# Substitutions in a nanobody designed against a RelE/ParE family toxin

The target was a type II toxin-antitoxin system RelE/ParE family toxin from Streptomyces.

Target sequence: MTATAPGYTHVFSVEARAEYQGLSPQDRALVDMAVGLLEKDPYPDKGTAPEGPDARRAFINGDLSLRYGVHRHHLVIAEINGRADRDFLFGSDR

Starting nanobody (VHH), numbered sequentially along the chain: QVQLVETGGGLVQPGGSLRLSCTASGFTGKPYYMTWYRQAPGKQRELVAVINPSGTATNYTDSVRGRFTISRDNTKNMVYLQMNSLKPEDTAVYYCNVNSAGSWGQGTQVTVSS

None of these binders was made or assayed, and all structures and effects on binding are computed predictions.

1. With K30Q adopted in CDR1, the binder was predicted to hold the target about as before. Neither the starting design nor this candidate could be placed reliably on the target, so the removal of the positive charge could not be tied to any contact. The starting design remained the current lead.

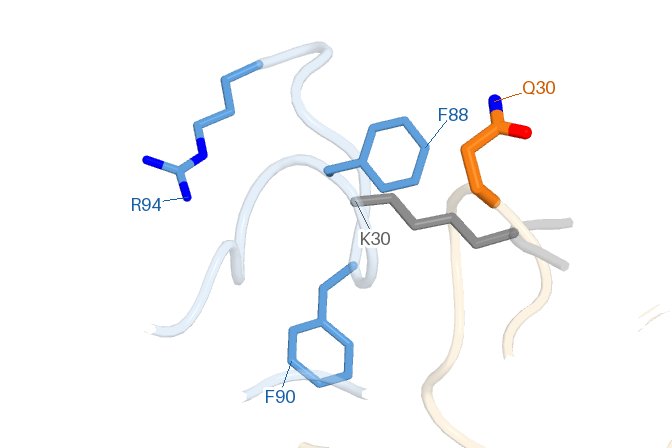
Binder substitution K30Q, with the old side chain in gray, the new one in orange, and target residues F88, F90 and R94 in blue. Dashes in these pictures mark polar contacts in a single prediction; the text counts only contacts that most of the models share.

2. The predicted outcome of S100A, in CDR3, was a less stable complex. Alanine lacks the hydroxyl through which serine forms hydrogen bonds, but the binding geometry was uncertain with either residue, and no contact explained the decline. S100 was kept.

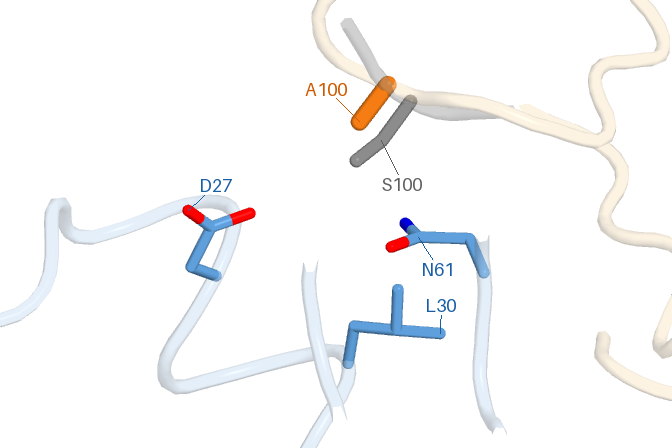
Binder substitution S100A, shown with target residues D27, L30 and N61.

3. Introducing Y33D into CDR1 gave a decline in modelled binding. A large aromatic side chain had given way to a small charged one. Without a dependable arrangement of the two chains, it was unclear whether size or charge mattered, and the tyrosine stayed.

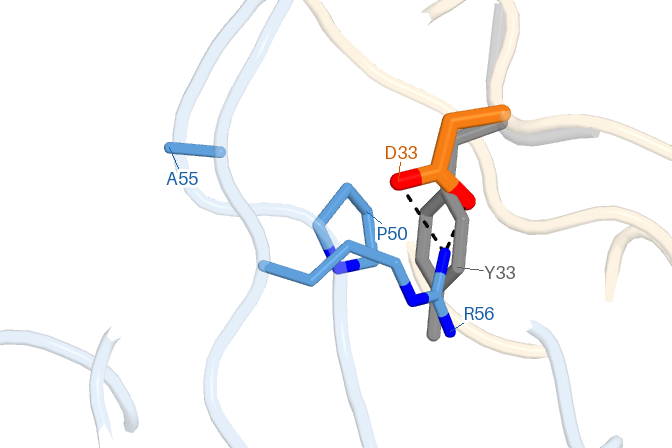
Y33D with target residues P50, A55 and R56, the previous binder superimposed on the new pose.

4. The outcome of V50L, in CDR2, was a large predicted improvement in engagement of the target. The binder, previously without a settled position, now docked with L50 against target residues L30, M33, A34 and L37, which form a nonpolar face of a helix. Leucine is one carbon larger than valine and reaches farther from the backbone, which probably allowed it to cover this face and anchor the complex. This candidate became the current lead.

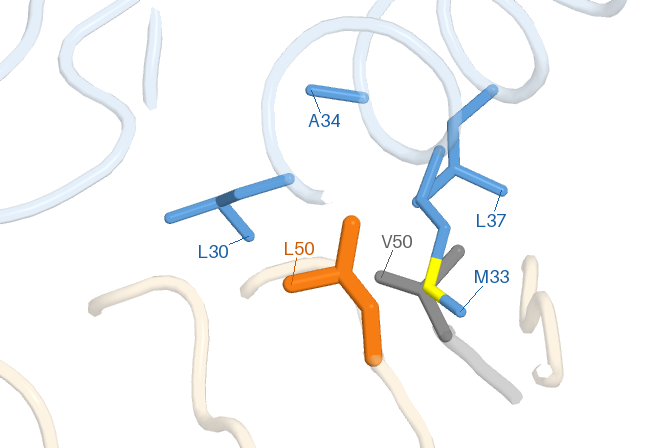
Binder substitution V50L, shown with target residues L30, M33, A34 and L37.

5. The model suggested that G26K, in CDR1, left affinity about where it was. G26 had only grazed target F90, and the lysine found no lasting partner. Binder V2 also lost its packing against F90, which implied that this contact contributed little. The substitution was not carried forward.

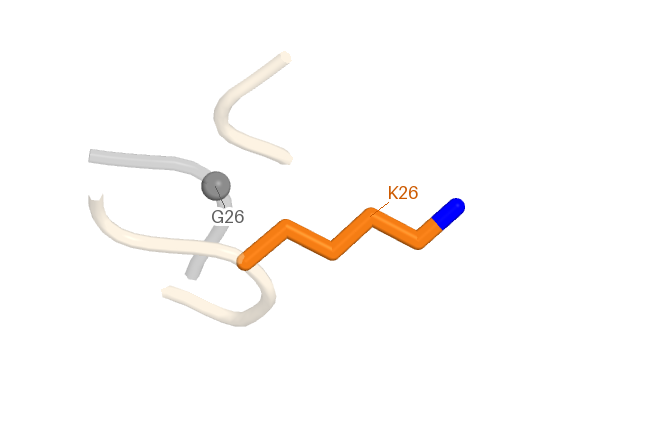
G26K, with the previous binder superimposed on the new pose and no target residue near enough to draw.

6. With Y33W in CDR1, predicted binding stayed essentially put. Y33 had rested against target L37, G47, F59 and I60. Tryptophan kept L37 and I60, added A34 and formed a hydrogen bond to the backbone of F59, but it no longer packed against G47 or F59. Binder N59 meanwhile gained contact with target L37. This largely nonpolar site appeared to accept either aromatic residue, with gains and losses roughly cancelling, and the current lead retained Y33.

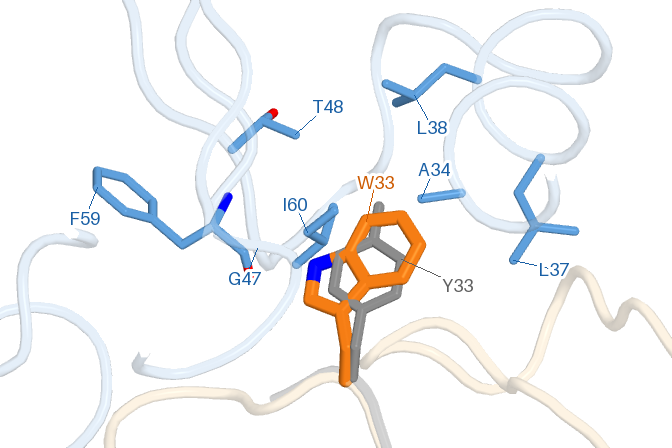
Binder substitution Y33W among target residues including A34, L37, G47, F59 and I60.

7. Once L50V and N52S in CDR2 and A101P in CDR3 were combined, the binder was predicted to hold the target far more loosely. In the current lead, L50 covered the target helix, N52 brushed target L37, and the backbone of A101 was hydrogen-bonded to target D63. The candidate had no reliable binding mode at all. The return to valine was the likeliest cause, given the effect of the opposite change in candidate 4, although the other substitutions could have contributed. None was kept.

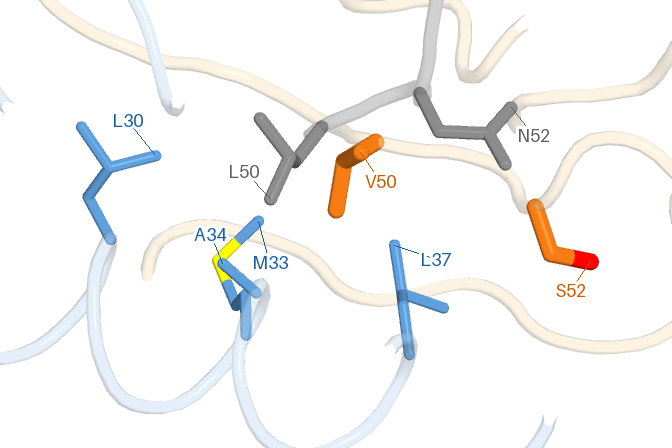
Binder substitutions L50V and N52S, shown with target residues L30, M33, A34 and L37.

8. The computed outcome of K30I in CDR1, with S100N and A101S in CDR3, was a complex of much the same stability. K30 had lain against target F88, whereas I30 only skimmed target L89. The hydrogen bonds from S100 to target N61 and D63 gave way to one from N100 to target D27 and a backbone bond to D63. S101 preserved the backbone bond that alanine had made to D63 and added another through its hydroxyl. The polar contacts thus seemed to rearrange without net benefit, and the current lead was unchanged.

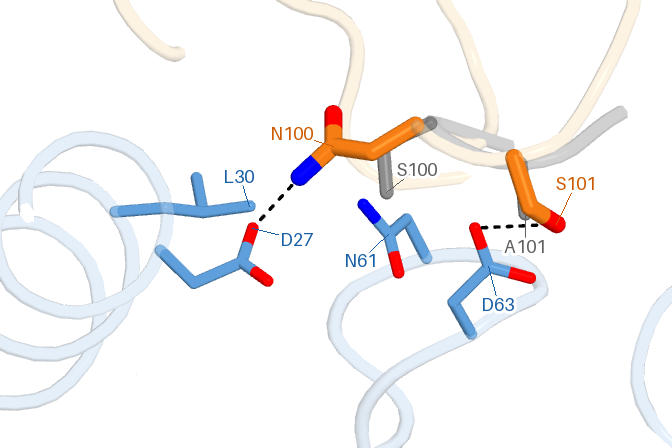
Binder substitutions S100N and A101S, shown with target residues D27, L30, N61 and D63.

9. Introducing P53L and T58M into CDR2 and N99Q into CDR3 produced a steep decline in predicted binding. Beforehand, P53 had packed against target K46 and G47, T58 had lightly touched target L37 and K40, and N99 had sat against target G62. Afterwards the binder could not be positioned with confidence. All three new side chains were larger and may have crowded the interface, but their effects could not be separated. The candidate was discarded.

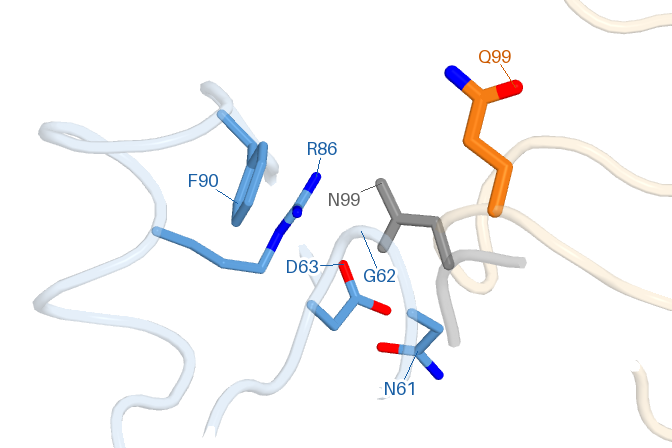
Binder substitution N99Q, shown with target residues N61, G62, D63, R86 and F90.

10. For modelled engagement of the target, the outcome of N99D in CDR3 was an improvement. Aspartate kept the contact that asparagine had made with target G62, added packing against target F90 and formed a salt bridge with target R86. The two side chains are nearly the same shape, so the gain plausibly came from placing a negative charge near the arginine without adding bulk. It came despite the loss of the backbone hydrogen bond from binder A101 to target D63. The current lead now carried V50L and N99D.

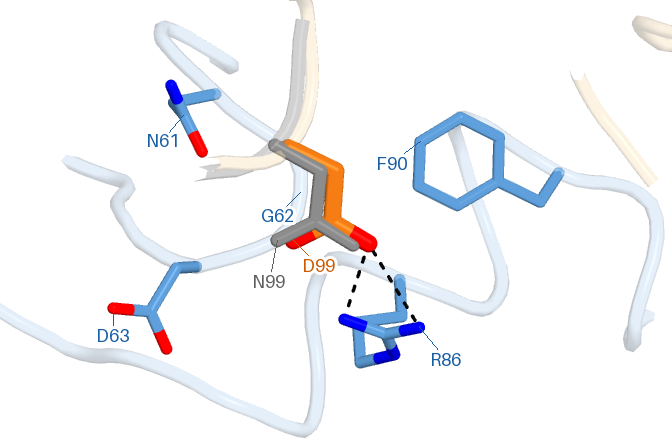
Binder substitution N99D, shown with target residues N61, G62, D63, R86 and F90.

11. The model suggested that P31I and Y33F in CDR1, with L50G in CDR2, left affinity far lower than before. I31 gave up proline's contact with target K46 and scarcely reached G47. F33 kept target L37 and I60 but exchanged G47 and F59 for M33 and A34, while G50 made only glancing contact with M33 and L37. The whole binder shifted: its Y32 met target G47 and its T56 hydrogen-bonded to target D41, but its V2 and V98 left target F90, and V98 lost a backbone hydrogen bond with target G62. Removing the leucine anchor was a likely cause, though it was not tested alone. All three substitutions were dropped.

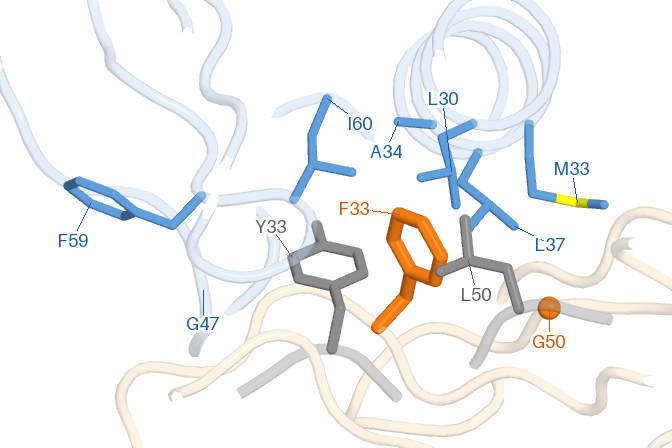
Binder substitutions Y33F and L50G, shown with target residues L30, M33, A34, L37, G47, F59 and I60.

12. With T56D in CDR2, computed binding stayed about level. Neither threonine nor aspartate made a persistent contact with the target, so the added charge presumably faced solvent and had no partner to act on. T56 was retained.

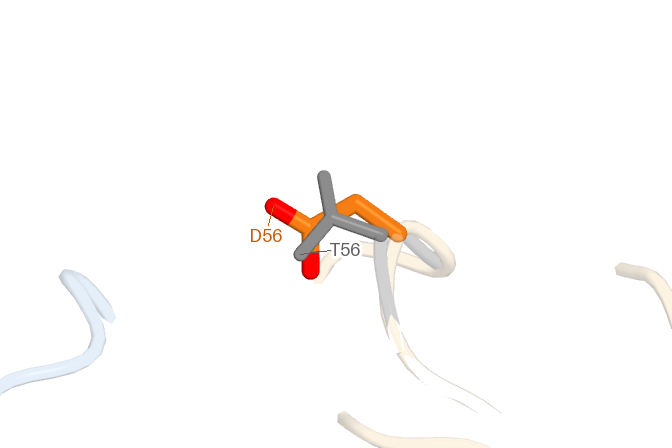
Binder substitution T56D, with no target residue close enough to be shown.

13. With P53S adopted in CDR2, the binder was expected to bind far more loosely. Proline had fitted against both K46 and G47 in a target loop, whereas serine met only K46. Binder V2, P31 and Y33 also lost their packing against target F90, K46 and F59, respectively. New hydrogen bonds, from binder Y32 to the backbone of target L89 and from binder S100 to target D63, did not compensate. Because its ring restricts the backbone, proline may have held CDR2 in a shape that supported the surrounding contacts. It stayed in the current lead.

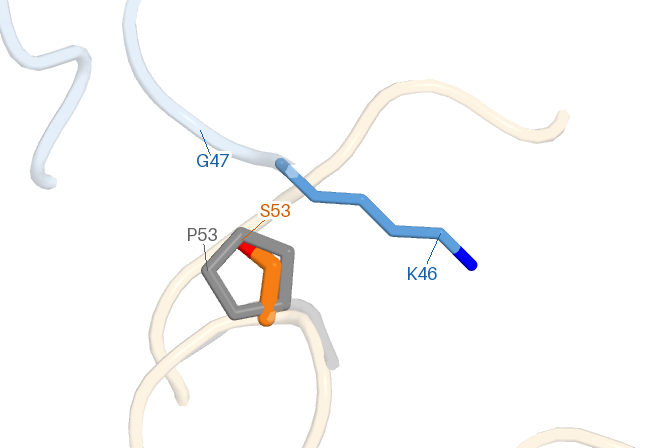
Binder substitution P53S, shown with target residues K46 and G47.

14. The predicted outcome of N52D in CDR2, with S100N and G102F in CDR3, was a destabilized complex. Binder position 52 remained at the margin of target L37. N100 settled against target D63, where serine had only brushed D27, N61 and D63, and F102 packed against target R86, which glycine had hardly reached. These closer contacts did not explain the decline. A charge beside nonpolar L37 or the loss of glycine's flexibility might have been costly, but neither was isolated. The candidate was set aside.

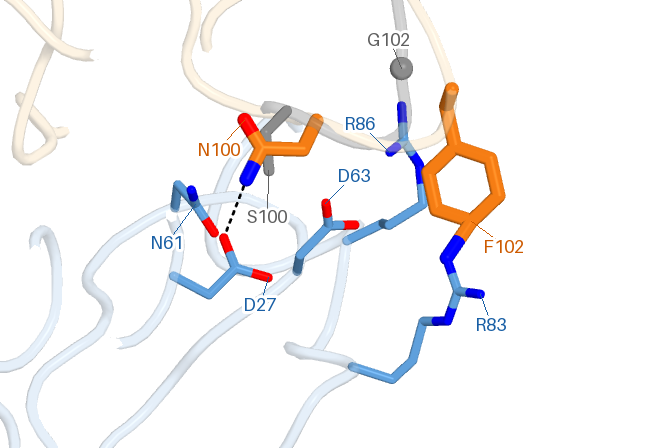
Binder substitutions S100N and G102F, shown with target residues D27, N61, D63, R83 and R86.

15. Introducing P53G into CDR2 brought a large decline in predicted binding. Glycine lost proline's contact with target G47 and barely reached K46. As with serine, binder Y33 came away from target F59, and a new hydrogen bond from binder S100 to target D63 did not make up the difference. Two similar results from single substitutions suggested that the site depended on the proline ring, for its compact nonpolar surface, its rigidity or both. P53 was again kept.

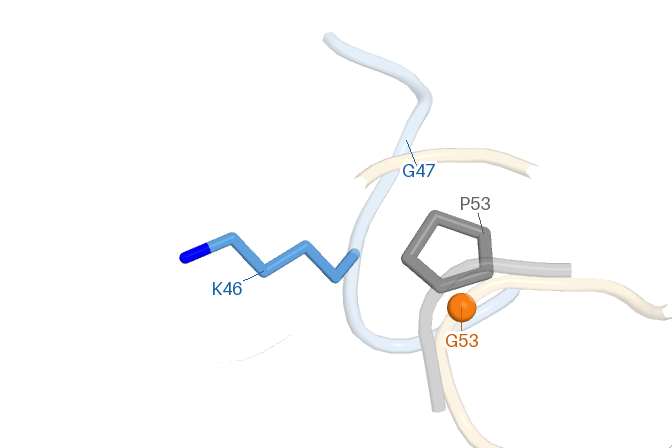
Binder substitution P53G, shown with target residues K46 and G47.

16. The outcome of D99M, in CDR3, was a loss in computed engagement of the target. Methionine lay against target G62, D63, R86 and F90, and the backbones of binder S100 and A101 gained hydrogen bonds to D63, but aspartate's salt bridge with R86 was gone. Since both neutral residues compared singly with aspartate fared worse, charge appeared to matter more here than breadth of contact. The current lead kept D99.

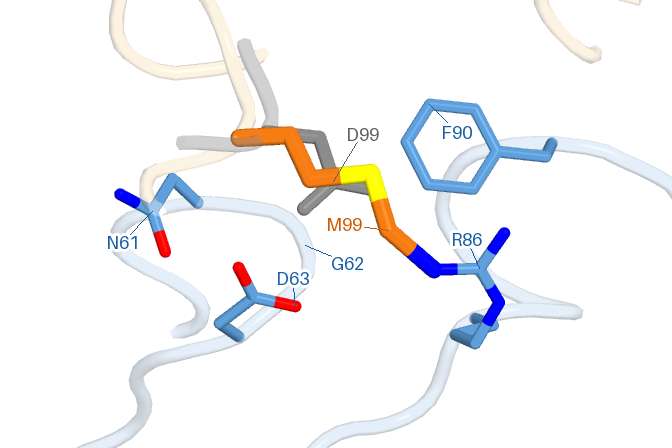
Binder substitution D99M, shown with target residues N61, G62, D63, R86 and F90.

17. The model suggested that L50V in CDR2, with S100N and A101G in CDR3, left affinity much lower. L50 had covered the target helix, S100 had skirted target D27, N61 and D63, and A101 had rested on D63. The candidate no longer had a well-defined position on the target. Every design with V50 had shared this uncertainty, which pointed to the shorter side chain, although a more flexible CDR3 could have added to the loss. The substitutions were not retained.

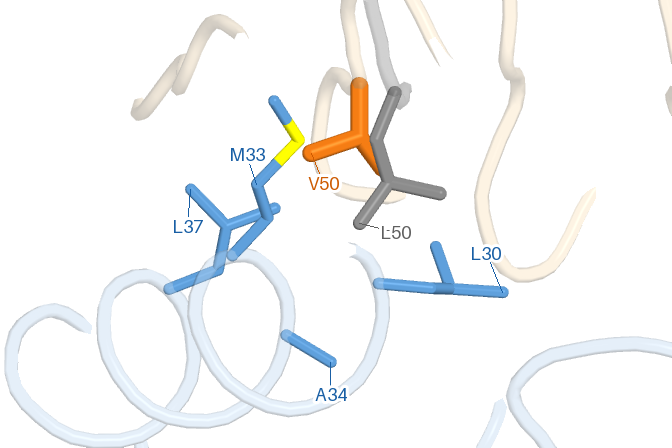
Binder substitution L50V, shown with target residues L30, M33, A34 and L37.

18. With K30D and Y32G in CDR1 and A101P in CDR3, predicted binding went up. D30 made no stable contact, giving up lysine's packing against target F88 and its salt bridge with target D93. Position 32 had no steady partner before or after. P101 lay against target N61 as well as D63, where alanine had met only D63. The backbone hydrogen bond with target G62 passed from binder V98 to D99, while binder V2 and P31 lost contact with target F90 and K46, respectively. Proline may have stiffened CDR3 in a shape suited to this stretch of the target, but no substitution could be credited individually. All three were carried forward.

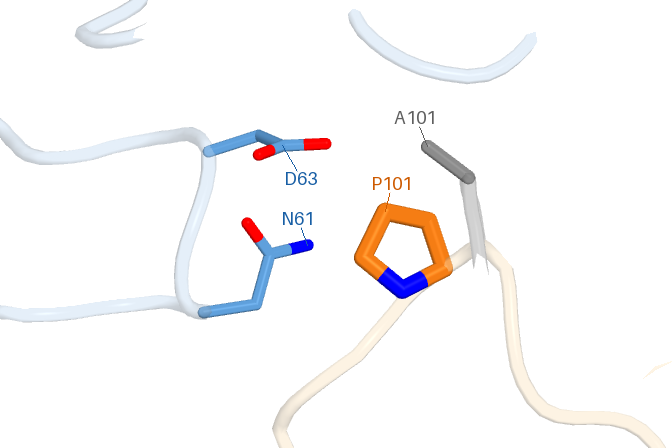
A101P with target residues N61 and D63, the previous binder superimposed on the new pose.

The best design overall was candidate 18, which carried K30D, Y32G, V50L, N99D and A101P. It was predicted to bind far better than the starting nanobody, and its interface was modelled with confidence.

Final sequence: QVQLVETGGGLVQPGGSLRLSCTASGFTGDPGYMTWYRQAPGKQRELVALINPSGTATNYTDSVRGRFTISRDNTKNMVYLQMNSLKPEDTAVYYCNVDSPGSWGQGTQVTVSS

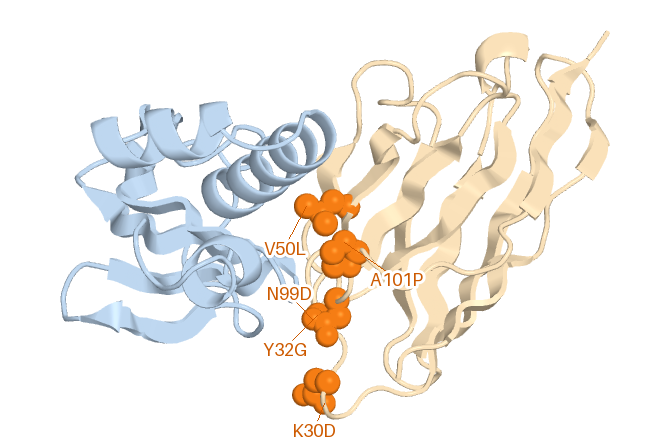
The whole final complex, with the target in pale blue, the binder in pale orange and the side chains that differ from the start as orange spheres.

The predictions favored, above all, nonpolar coverage of the target helix bearing L30, M33, A34 and L37. Leucine at binder position 50 supplied this, flanked by framework L47 against target A29, L30 and M33. An aromatic residue at binder position 33 spanned target L37 and the strand at F59 and I60, with tyrosine and tryptophan serving about equally, and proline was strongly preferred at position 53, against target K46. In the final model, binder N59 packed against target M33 and L37 and hydrogen-bonded to the M33 backbone, while the backbone of binder T58 bonded to target K40. The preferences of binder positions 47, 58 and 59 were not tested individually.

In CDR3, the predictions favored a close fit along target N61, G62 and D63. Aspartate was the preferred residue at position 99, where its gain coincided with a salt bridge to target R86, although its clearest contact in the final model was the backbone bond with G62. Proline fitted at position 101, but its benefit was seen only together with K30D and Y32G.

The changes to avoid, on these predictions, were shortening binder L50, replacing P53 and removing the charge of D99. Charges added at binder positions 26 and 56, where they had no partner, brought no predicted gain, and extra hydrogen bonds elsewhere did not rescue candidates that had lost one of the central side chains.